# Mutating a minibinder against a putative PAS/PAC sensor protein

The target is a putative PAS/PAC sensor protein from Acidobacteriota.

Target sequence: MEKHQDGIWIIGADGQTTYANQRMAEILKTTPEAMLGHPSFAYVFPEDVAAAQRLFEVKSRGDISPFHFRLRCKDGSAVAVDVQGTPMHNAAGSFKGIVGTFSVSD

Starting binder sequence: SEEEERERIGIATLRNFLSILLQIGRLPFKDAKGLLRIIIDFYKGHPVLRKIVKELDEGYDKAKTDKDLVKLLERVKKKVDREYRRRAQ

Here is the predicted structure of the unmutated complex.
């Protein structure tokens, strides 16, 4: 089984996408340009928003635990991913966003 | 204290970033190098991590291959792991 590179997806404290590599866009069946500057939860199913908000909150407090989740691709299809999400805090301690690495899971 | 908590979080998150980057087979060199640049710029002003981040920045400029990057990241991660363990009380 060939290894696949990880998607990289960075989300600001306001939930907007500030960076996405090509692989992340491929996972979501979109382009980096379509993702940049847009809400990250555009790729979350409505019924999953509460869970996504809870994960975002625990990450904002420093949690680095990996998790399994499903995302909504641009075409409406689902993709299961394994995520390592790491929060970013500036020197003053203010939460500035989350860096995620994503791999497609079975 | 709040200061100790901020330091602990900063060290833990940098430690995790370095672990992610050390999974080289999961990121092409270009993506790993790009993520490292973002991390360096973000942590540049962190008082506890200042020397560690300076070492990353200097090594970033010199790294031309995956092997260069791995050597840099392993060396720095040992230092970050030591700081992490010192604060895990």

Every structure here is predicted, and every binding outcome is computed from those structures rather than measured.

## The loop after helix 1 and the start of helix 2

Is mutating the binder's Asp31 to Ile likely to harm binding?

Result: Yes, the predicted harm is large. Asp31, in helix 2, hydrogen-bonds to target Asn21. Isoleucine's side chain cannot make that bond, which may be why the variant has no reliable modelled placement. The starting design stays.

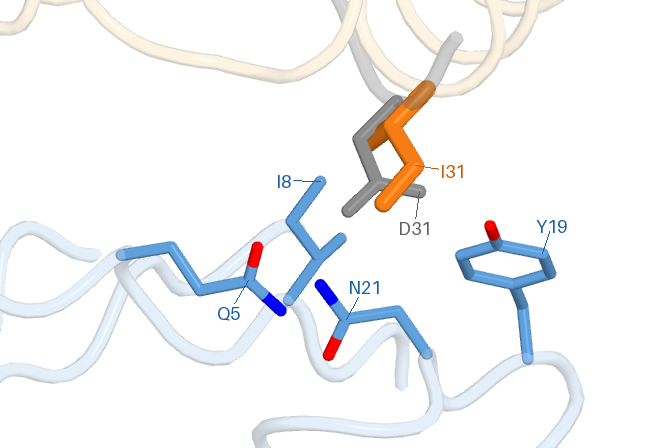
Asp31 to Ile, overlaid on the earlier pose, with the old side chain gray, the new one orange and target Gln5, Ile8, Tyr19 and Asn21 blue. Here and below, any dashes link polar atoms that lie close in one sampled model; some don't hold up in repeat predictions, and the text doesn't count them.

How does Arg26 to Asn compare with the best design so far?

Result: It probably falls far short. The binder's Arg26 lies in a loop against target Asp6, forming a salt bridge and a hydrogen bond between backbones. Shorter, neutral asparagine cannot pair charges, a plausible reason that no dependable complex emerges. Arg26 stays.

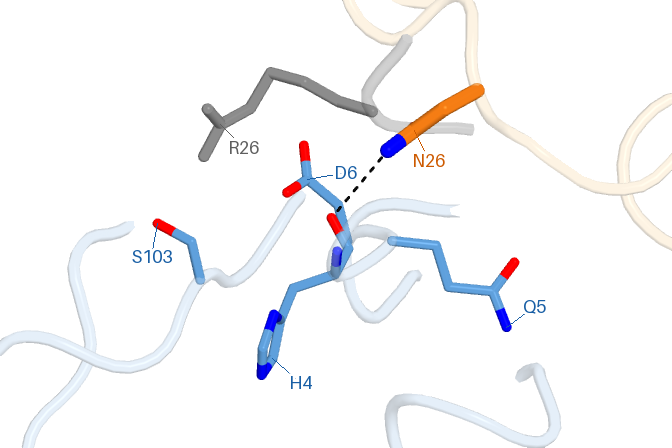
Arg26 to Asn, with target His4, Gln5, Asp6 and Ser103.

Before Gln23 to Arg goes on the order sheet, is it expected to hurt binding?

Result: No, it is predicted to help greatly, and it is carried forward. In the binder's loop, Gln23 only grazes target Gln84, while arginine grazes both Gln84 and Asp6. Elsewhere, binder His46 and Pro47 gain contact with target Ala91, and binder Thr13 loses its packing against target Pro87. A positive charge near Asp6 may help, but such light contacts do not explain so large a gain.

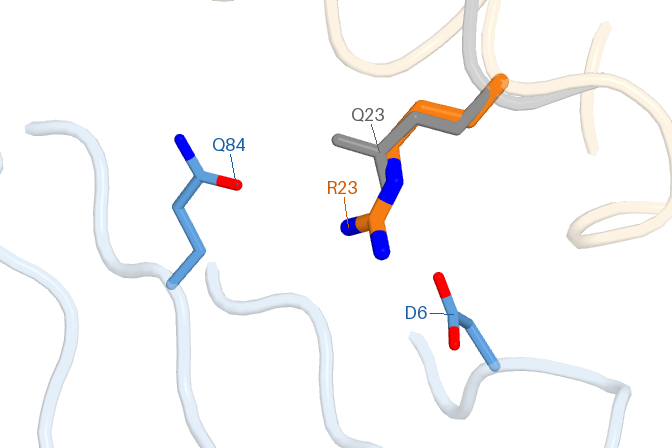
Gln23 to Arg, with target Asp6 and Gln84.

## Helices 1 and 2 and their connecting loop

Is Arg6 to Lys likely to be harmful?

Result: No, it is likely neutral, and Arg6 stays. Either helix 1 residue rests against target Ala92 and Gly93, with a hydrogen bond to the target backbone shifting from Ala91 to Ala92. Binder Arg23 also gains a salt bridge to target Asp6. One long, positive side chain seems to substitute for the other.

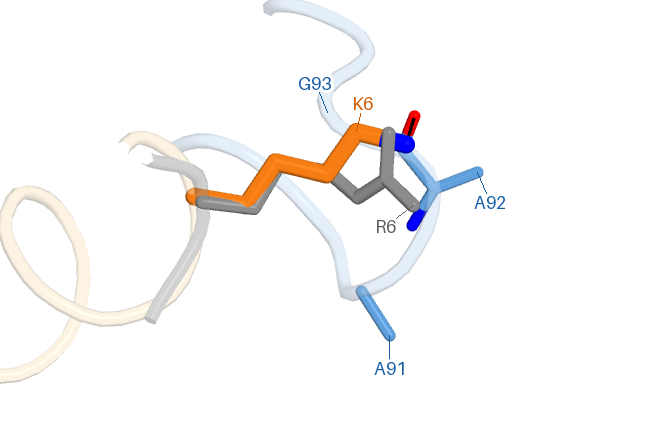
Arg6 to Lys, with target Ala91, Ala92 and Gly93.

How does Leu35 to Val fare against the best design so far?

Result: It probably underperforms, so Leu35 stays. This helix 2 leucine contacts target Ile8. Valine keeps that contact and adds target Tyr19, but binder Asn16 loses a hydrogen bond to target Gln84. Valine's shorter, beta-branched shape may seat the helix less well.

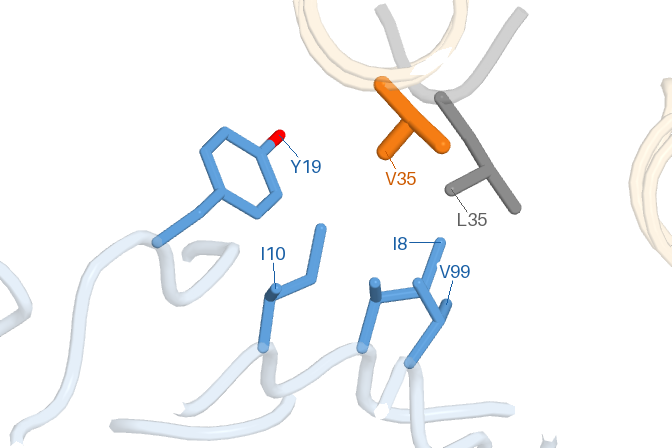
Leu35 to Val, with target Ile8, Ile10, Tyr19 and Val99.

Would ordering the binder with Asp31 to Ala put binding at risk?

Result: Yes, predicted binding suffers badly, and Asp31 is retained. Aspartate touches and hydrogen-bonds to target Asn21, whereas the alanine variant cannot be placed with confidence. With small and large nonpolar replacements both faring poorly, the polar interaction looks more important than size.

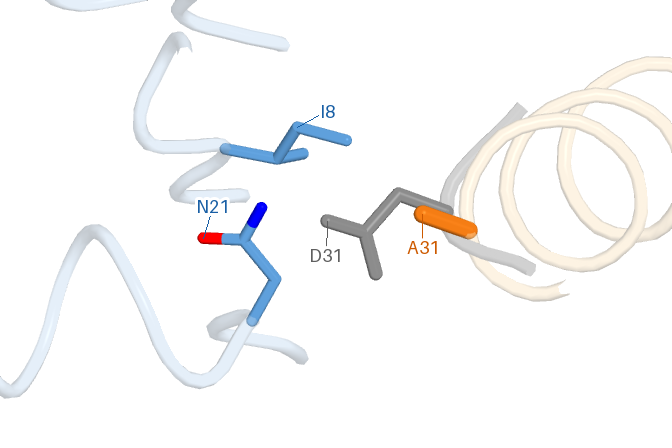
Asp31 to Ala, overlaid on the earlier pose, with target Ile8 and Asn21.

Is Arg26 to Tyr likely to weaken binding?

Result: Yes, a severe loss is predicted, so Arg26 remains. Tyrosine offers bulk and a hydroxyl but no positive charge for target Asp6, and the binding geometry becomes uncertain. Together with the asparagine variant, this suggests that the loop needs arginine's charge and reach.

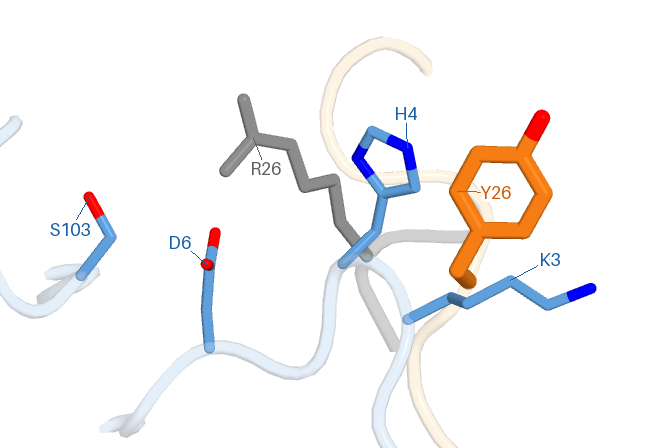
Arg26 to Tyr, with target Lys3, His4, Asp6 and Ser103.

## Helix 2 and the preceding loop

Where does Tyr43 to Met rank against the best design so far?

Result: It is predicted to do worse and is dropped. Tyr43, in helix 2, only brushes target Pro87, Met88 and His89, and methionine makes no lasting contact. Binder His46 gains a hydrogen bond to target His89's backbone and contact with target Asn90. However, binder Asn16 loses its bond to target Gln84, and binder Arg26 loses its backbone bond and packing with target Asp6. The ring may help orient the whole binder.

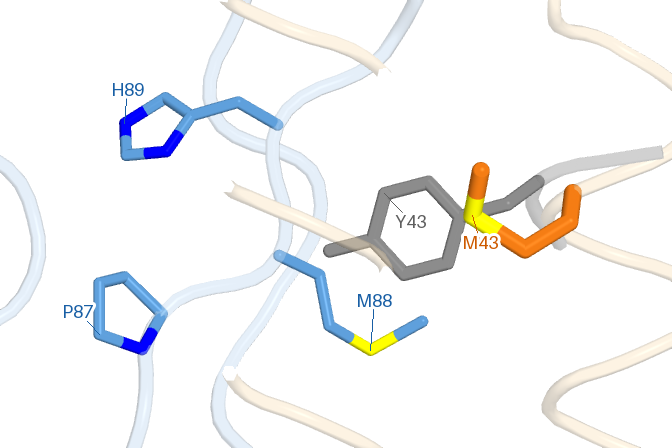
Tyr43 to Met, with target Pro87, Met88 and His89.

Before ordering Leu35 to Met together with Phe42 to Gln, should we expect weaker binding?

Result: Yes, it is predicted to be much weaker, and neither mutation is kept. In helix 2, Leu35 meets target Ile8, while Phe42 nestles against target Met88, His89, Asn90 and Lys96. The variant yields no trustworthy complex. Trading an aromatic ring for a polar amide could cost packing, but this pair cannot assign blame.

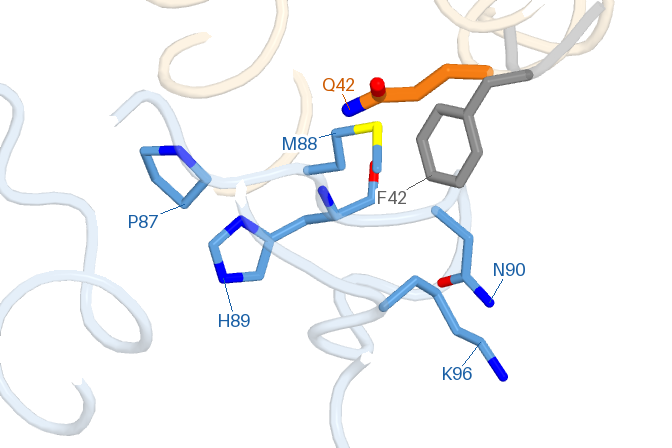
Phe42 to Gln, overlaid on the earlier pose, with target Pro87, Met88, His89, Asn90 and Lys96.

Is Leu27 to Lys combined with Phe42 to Leu likely to be harmful?

Result: Yes, it is likely harmful, and both are discarded. The binder's loop residue Leu27 leans on target Ile8, but lysine finds no stable partner. Binder Leu42 keeps phenylalanine's neighbors and adds a backbone hydrogen bond with target Ala91.

Elsewhere, binder Thr13 and Ile24 gain contact with target Pro87 and Ile8, respectively. Binder Arg23 takes over the salt bridge to target Asp6 as Arg26 loses its hold there. Disruption of the loop may outweigh the gains, though neither mutation is tested alone.

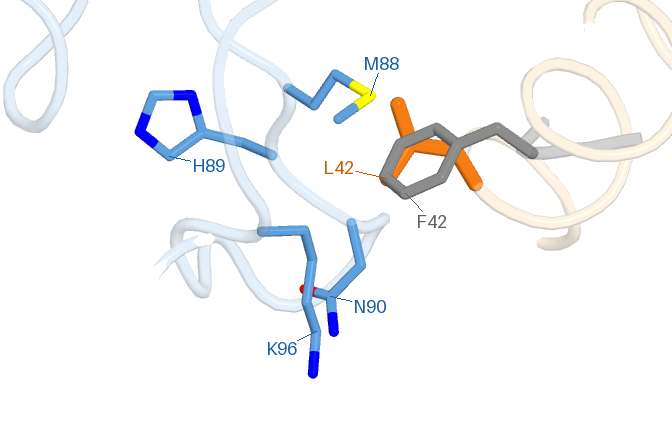
Phe42 to Leu, with target Met88, His89, Asn90 and Lys96.

## The end of helix 1 and the adjoining loop

How does Ile20 to His compare with the best design so far?

Result: It probably underperforms by a wide margin, so Ile20 stays. This helix 1 residue lightly touches target Gln84, Thr86 and Thr101. Histidine leaves the binder's placement unresolved, perhaps because a rigid ring fits poorly against these strands.

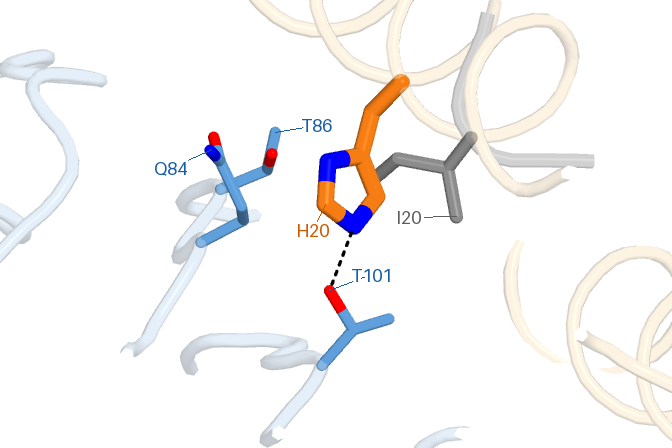
Ile20 to His, with target Gln84, Thr86 and Thr101.

If Ile20 to Tyr goes on the order sheet, is binding expected to suffer?

Result: Yes, heavily, according to the prediction, and Ile20 again stays. Replacing its light contacts with a larger ring also gives no convincing complex. Both variants suggest limited room between helix 1 and the target's strands.

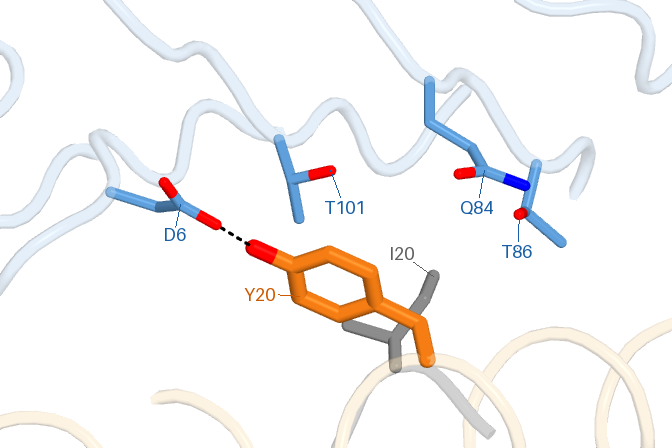
Ile20 to Tyr, with target Asp6, Gln84, Thr86 and Thr101.

Is Gly25 to Met likely to harm binding?

Result: Yes, the predicted damage is large, and Gly25 is kept. This loop glycine only skims target His4, so contacts do not explain why the variant lacks a reliable placement. Glycine permits unusual backbone angles, which may be needed to position the binder's Arg26.

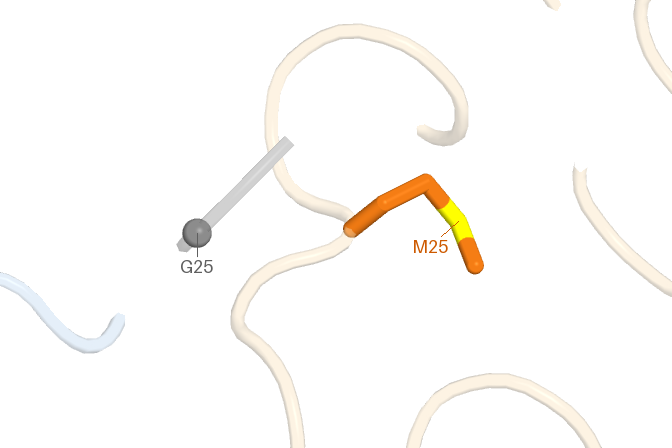
Gly25 to Met, overlaid on the earlier pose, with no target residue near enough to draw.

## Helices 4 and 2

How does Lys77 to Arg measure up to the best design so far?

Result: It probably matches it, and Lys77 stays. Neither side chain has a persistent target contact from helix 4, and the charge is unchanged, which likely accounts for the tie.

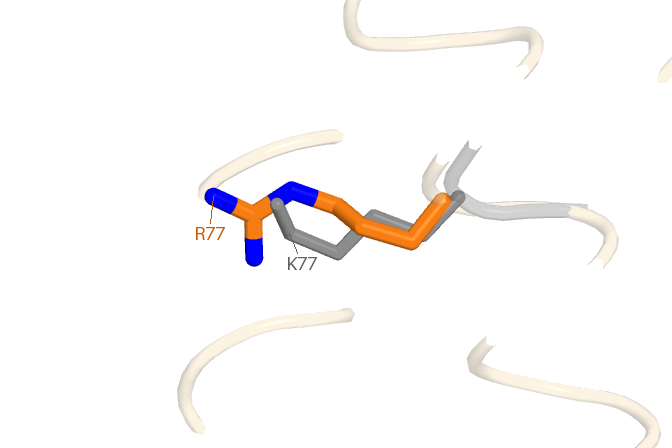
Lys77 to Arg, with no target residue near enough to draw.

Before Phe42 to Tyr is ordered, is it expected to hurt?

Result: Yes, predicted binding drops sharply, so Phe42 remains. Its ring sits among target Met88, His89, Asn90 and Lys96, and adding just a hydroxyl makes the modelled complex unreliable. The site may lack either room or a hydrogen-bond partner for that group.

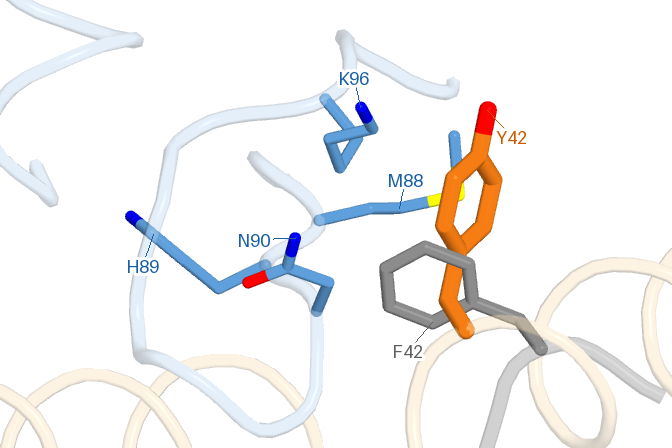
Phe42 to Tyr, with target Met88, His89, Asn90 and Lys96.

Is Leu35 to Met on its own likely to be harmful?

Result: Yes, it is likely very harmful, and Leu35 stays. Leucine fits against target Ile8, while longer, more flexible methionine gives no well-defined complex. Since valine also lost ground, shape seems to matter beyond hydrophobicity. This mutation could account for the earlier loss alongside Phe42 to Gln, leaving glutamine's own effect unknown.

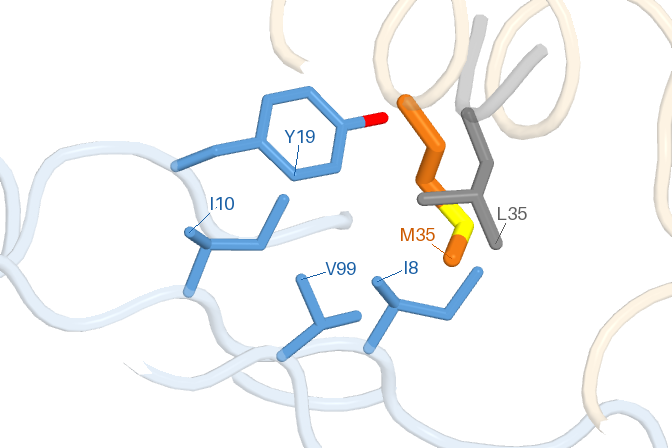
Leu35 to Met, with target Ile8, Ile10, Tyr19 and Val99.

## The connecting loop and the face of helix 1

How does Pro28 to Ser fare against the best design so far?

Result: It probably outperforms it, and Ser28 is carried forward. The loop proline presses against target Gln5, whereas serine touches it only lightly, and binder Asp31 gains contact with target Ile8. A less constrained backbone may let the start of helix 2 settle closer.

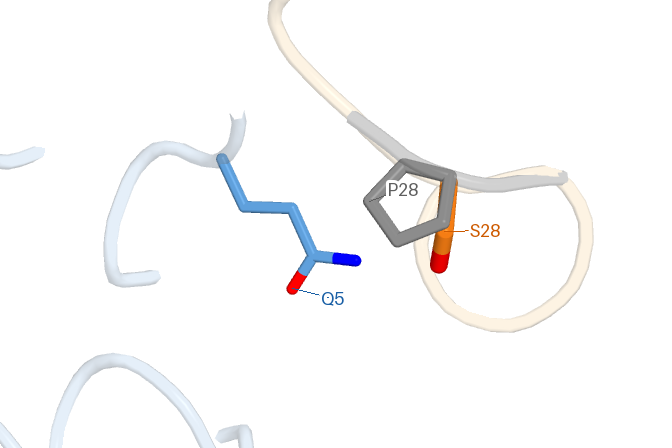
Pro28 to Ser, with target Gln5.

Would ordering Thr13 to Glu together with Arg23 to Gln put binding at risk?

Result: No, the pair is predicted to help, and both are kept. In helix 1, Thr13 scarcely reaches target Thr86 and Pro87. Longer glutamate lies along target Pro87, Met88 and His89, hydrogen-bonding to the histidine's backbone and side chain. In the loop, Gln23 replaces arginine's faint contact with target Gln84 with a hydrogen bond. Binder Ile9 gains contact with target His89, while binder Ile20 loses its packing against target Gln84.

Arginine's earlier advantage at position 23 makes Glu13 a plausible source of the gain, but no variant isolates it.

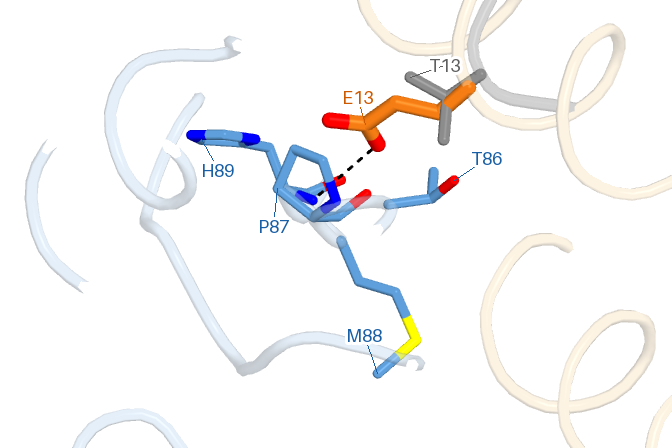
Thr13 to Glu, with target Thr86, Pro87, Met88 and His89.

## The whole interface

The best design overall carries Thr13 to Glu and Pro28 to Ser, with position 23 back at its starting glutamine. Its interface is confidently modelled, and its predicted binding ranks far above the start.

Final binder sequence: SEEEERERIGIAELRNFLSILLQIGRLSFKDAKGLLRIIIDFYKGHPVLRKIVKELDEGYDKAKTDKDLVKLLERVKKKVDREYRRRAQ

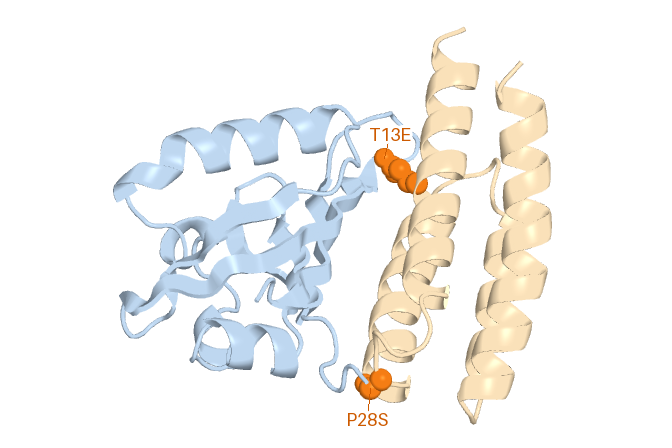
The final complex, with the target pale blue, the binder pale orange and the side chains that differ from the start as orange spheres.

## What this target wants from a binder

Around target Asp6 and Asn21, the predictions favor matched polar partners: a long, positive Arg26 for the former and a hydrogen-bonding Asp31 for the latter. Nearby, they favor small Gly25 and Ser28 in the binder's loop, and Leu35 against target Ile8. Binder Leu27 also covers Ile8, though it is changed only as part of a pair.

Along target Gln84 to Gly93, they favor a hydrophobic Phe42 on the binder and, as a pair, hydrogen-bonding Glu13 and Gln23. Arginine or lysine serves at binder position 6. Binder Phe17 and Ile38 add nonpolar packing to the modelled interface, and binder His46 bonds to the target backbone, but their alternatives are untested.

The predictions disfavor removing the charge at binder position 26 or 31, putting rings at 20, adding bulk at 25, reshaping Leu35, adding a hydroxyl to Phe42 and replacing Tyr43 with methionine. Even a conservative mutation, or one at a residue that hardly meets the target, can carry a large predicted cost.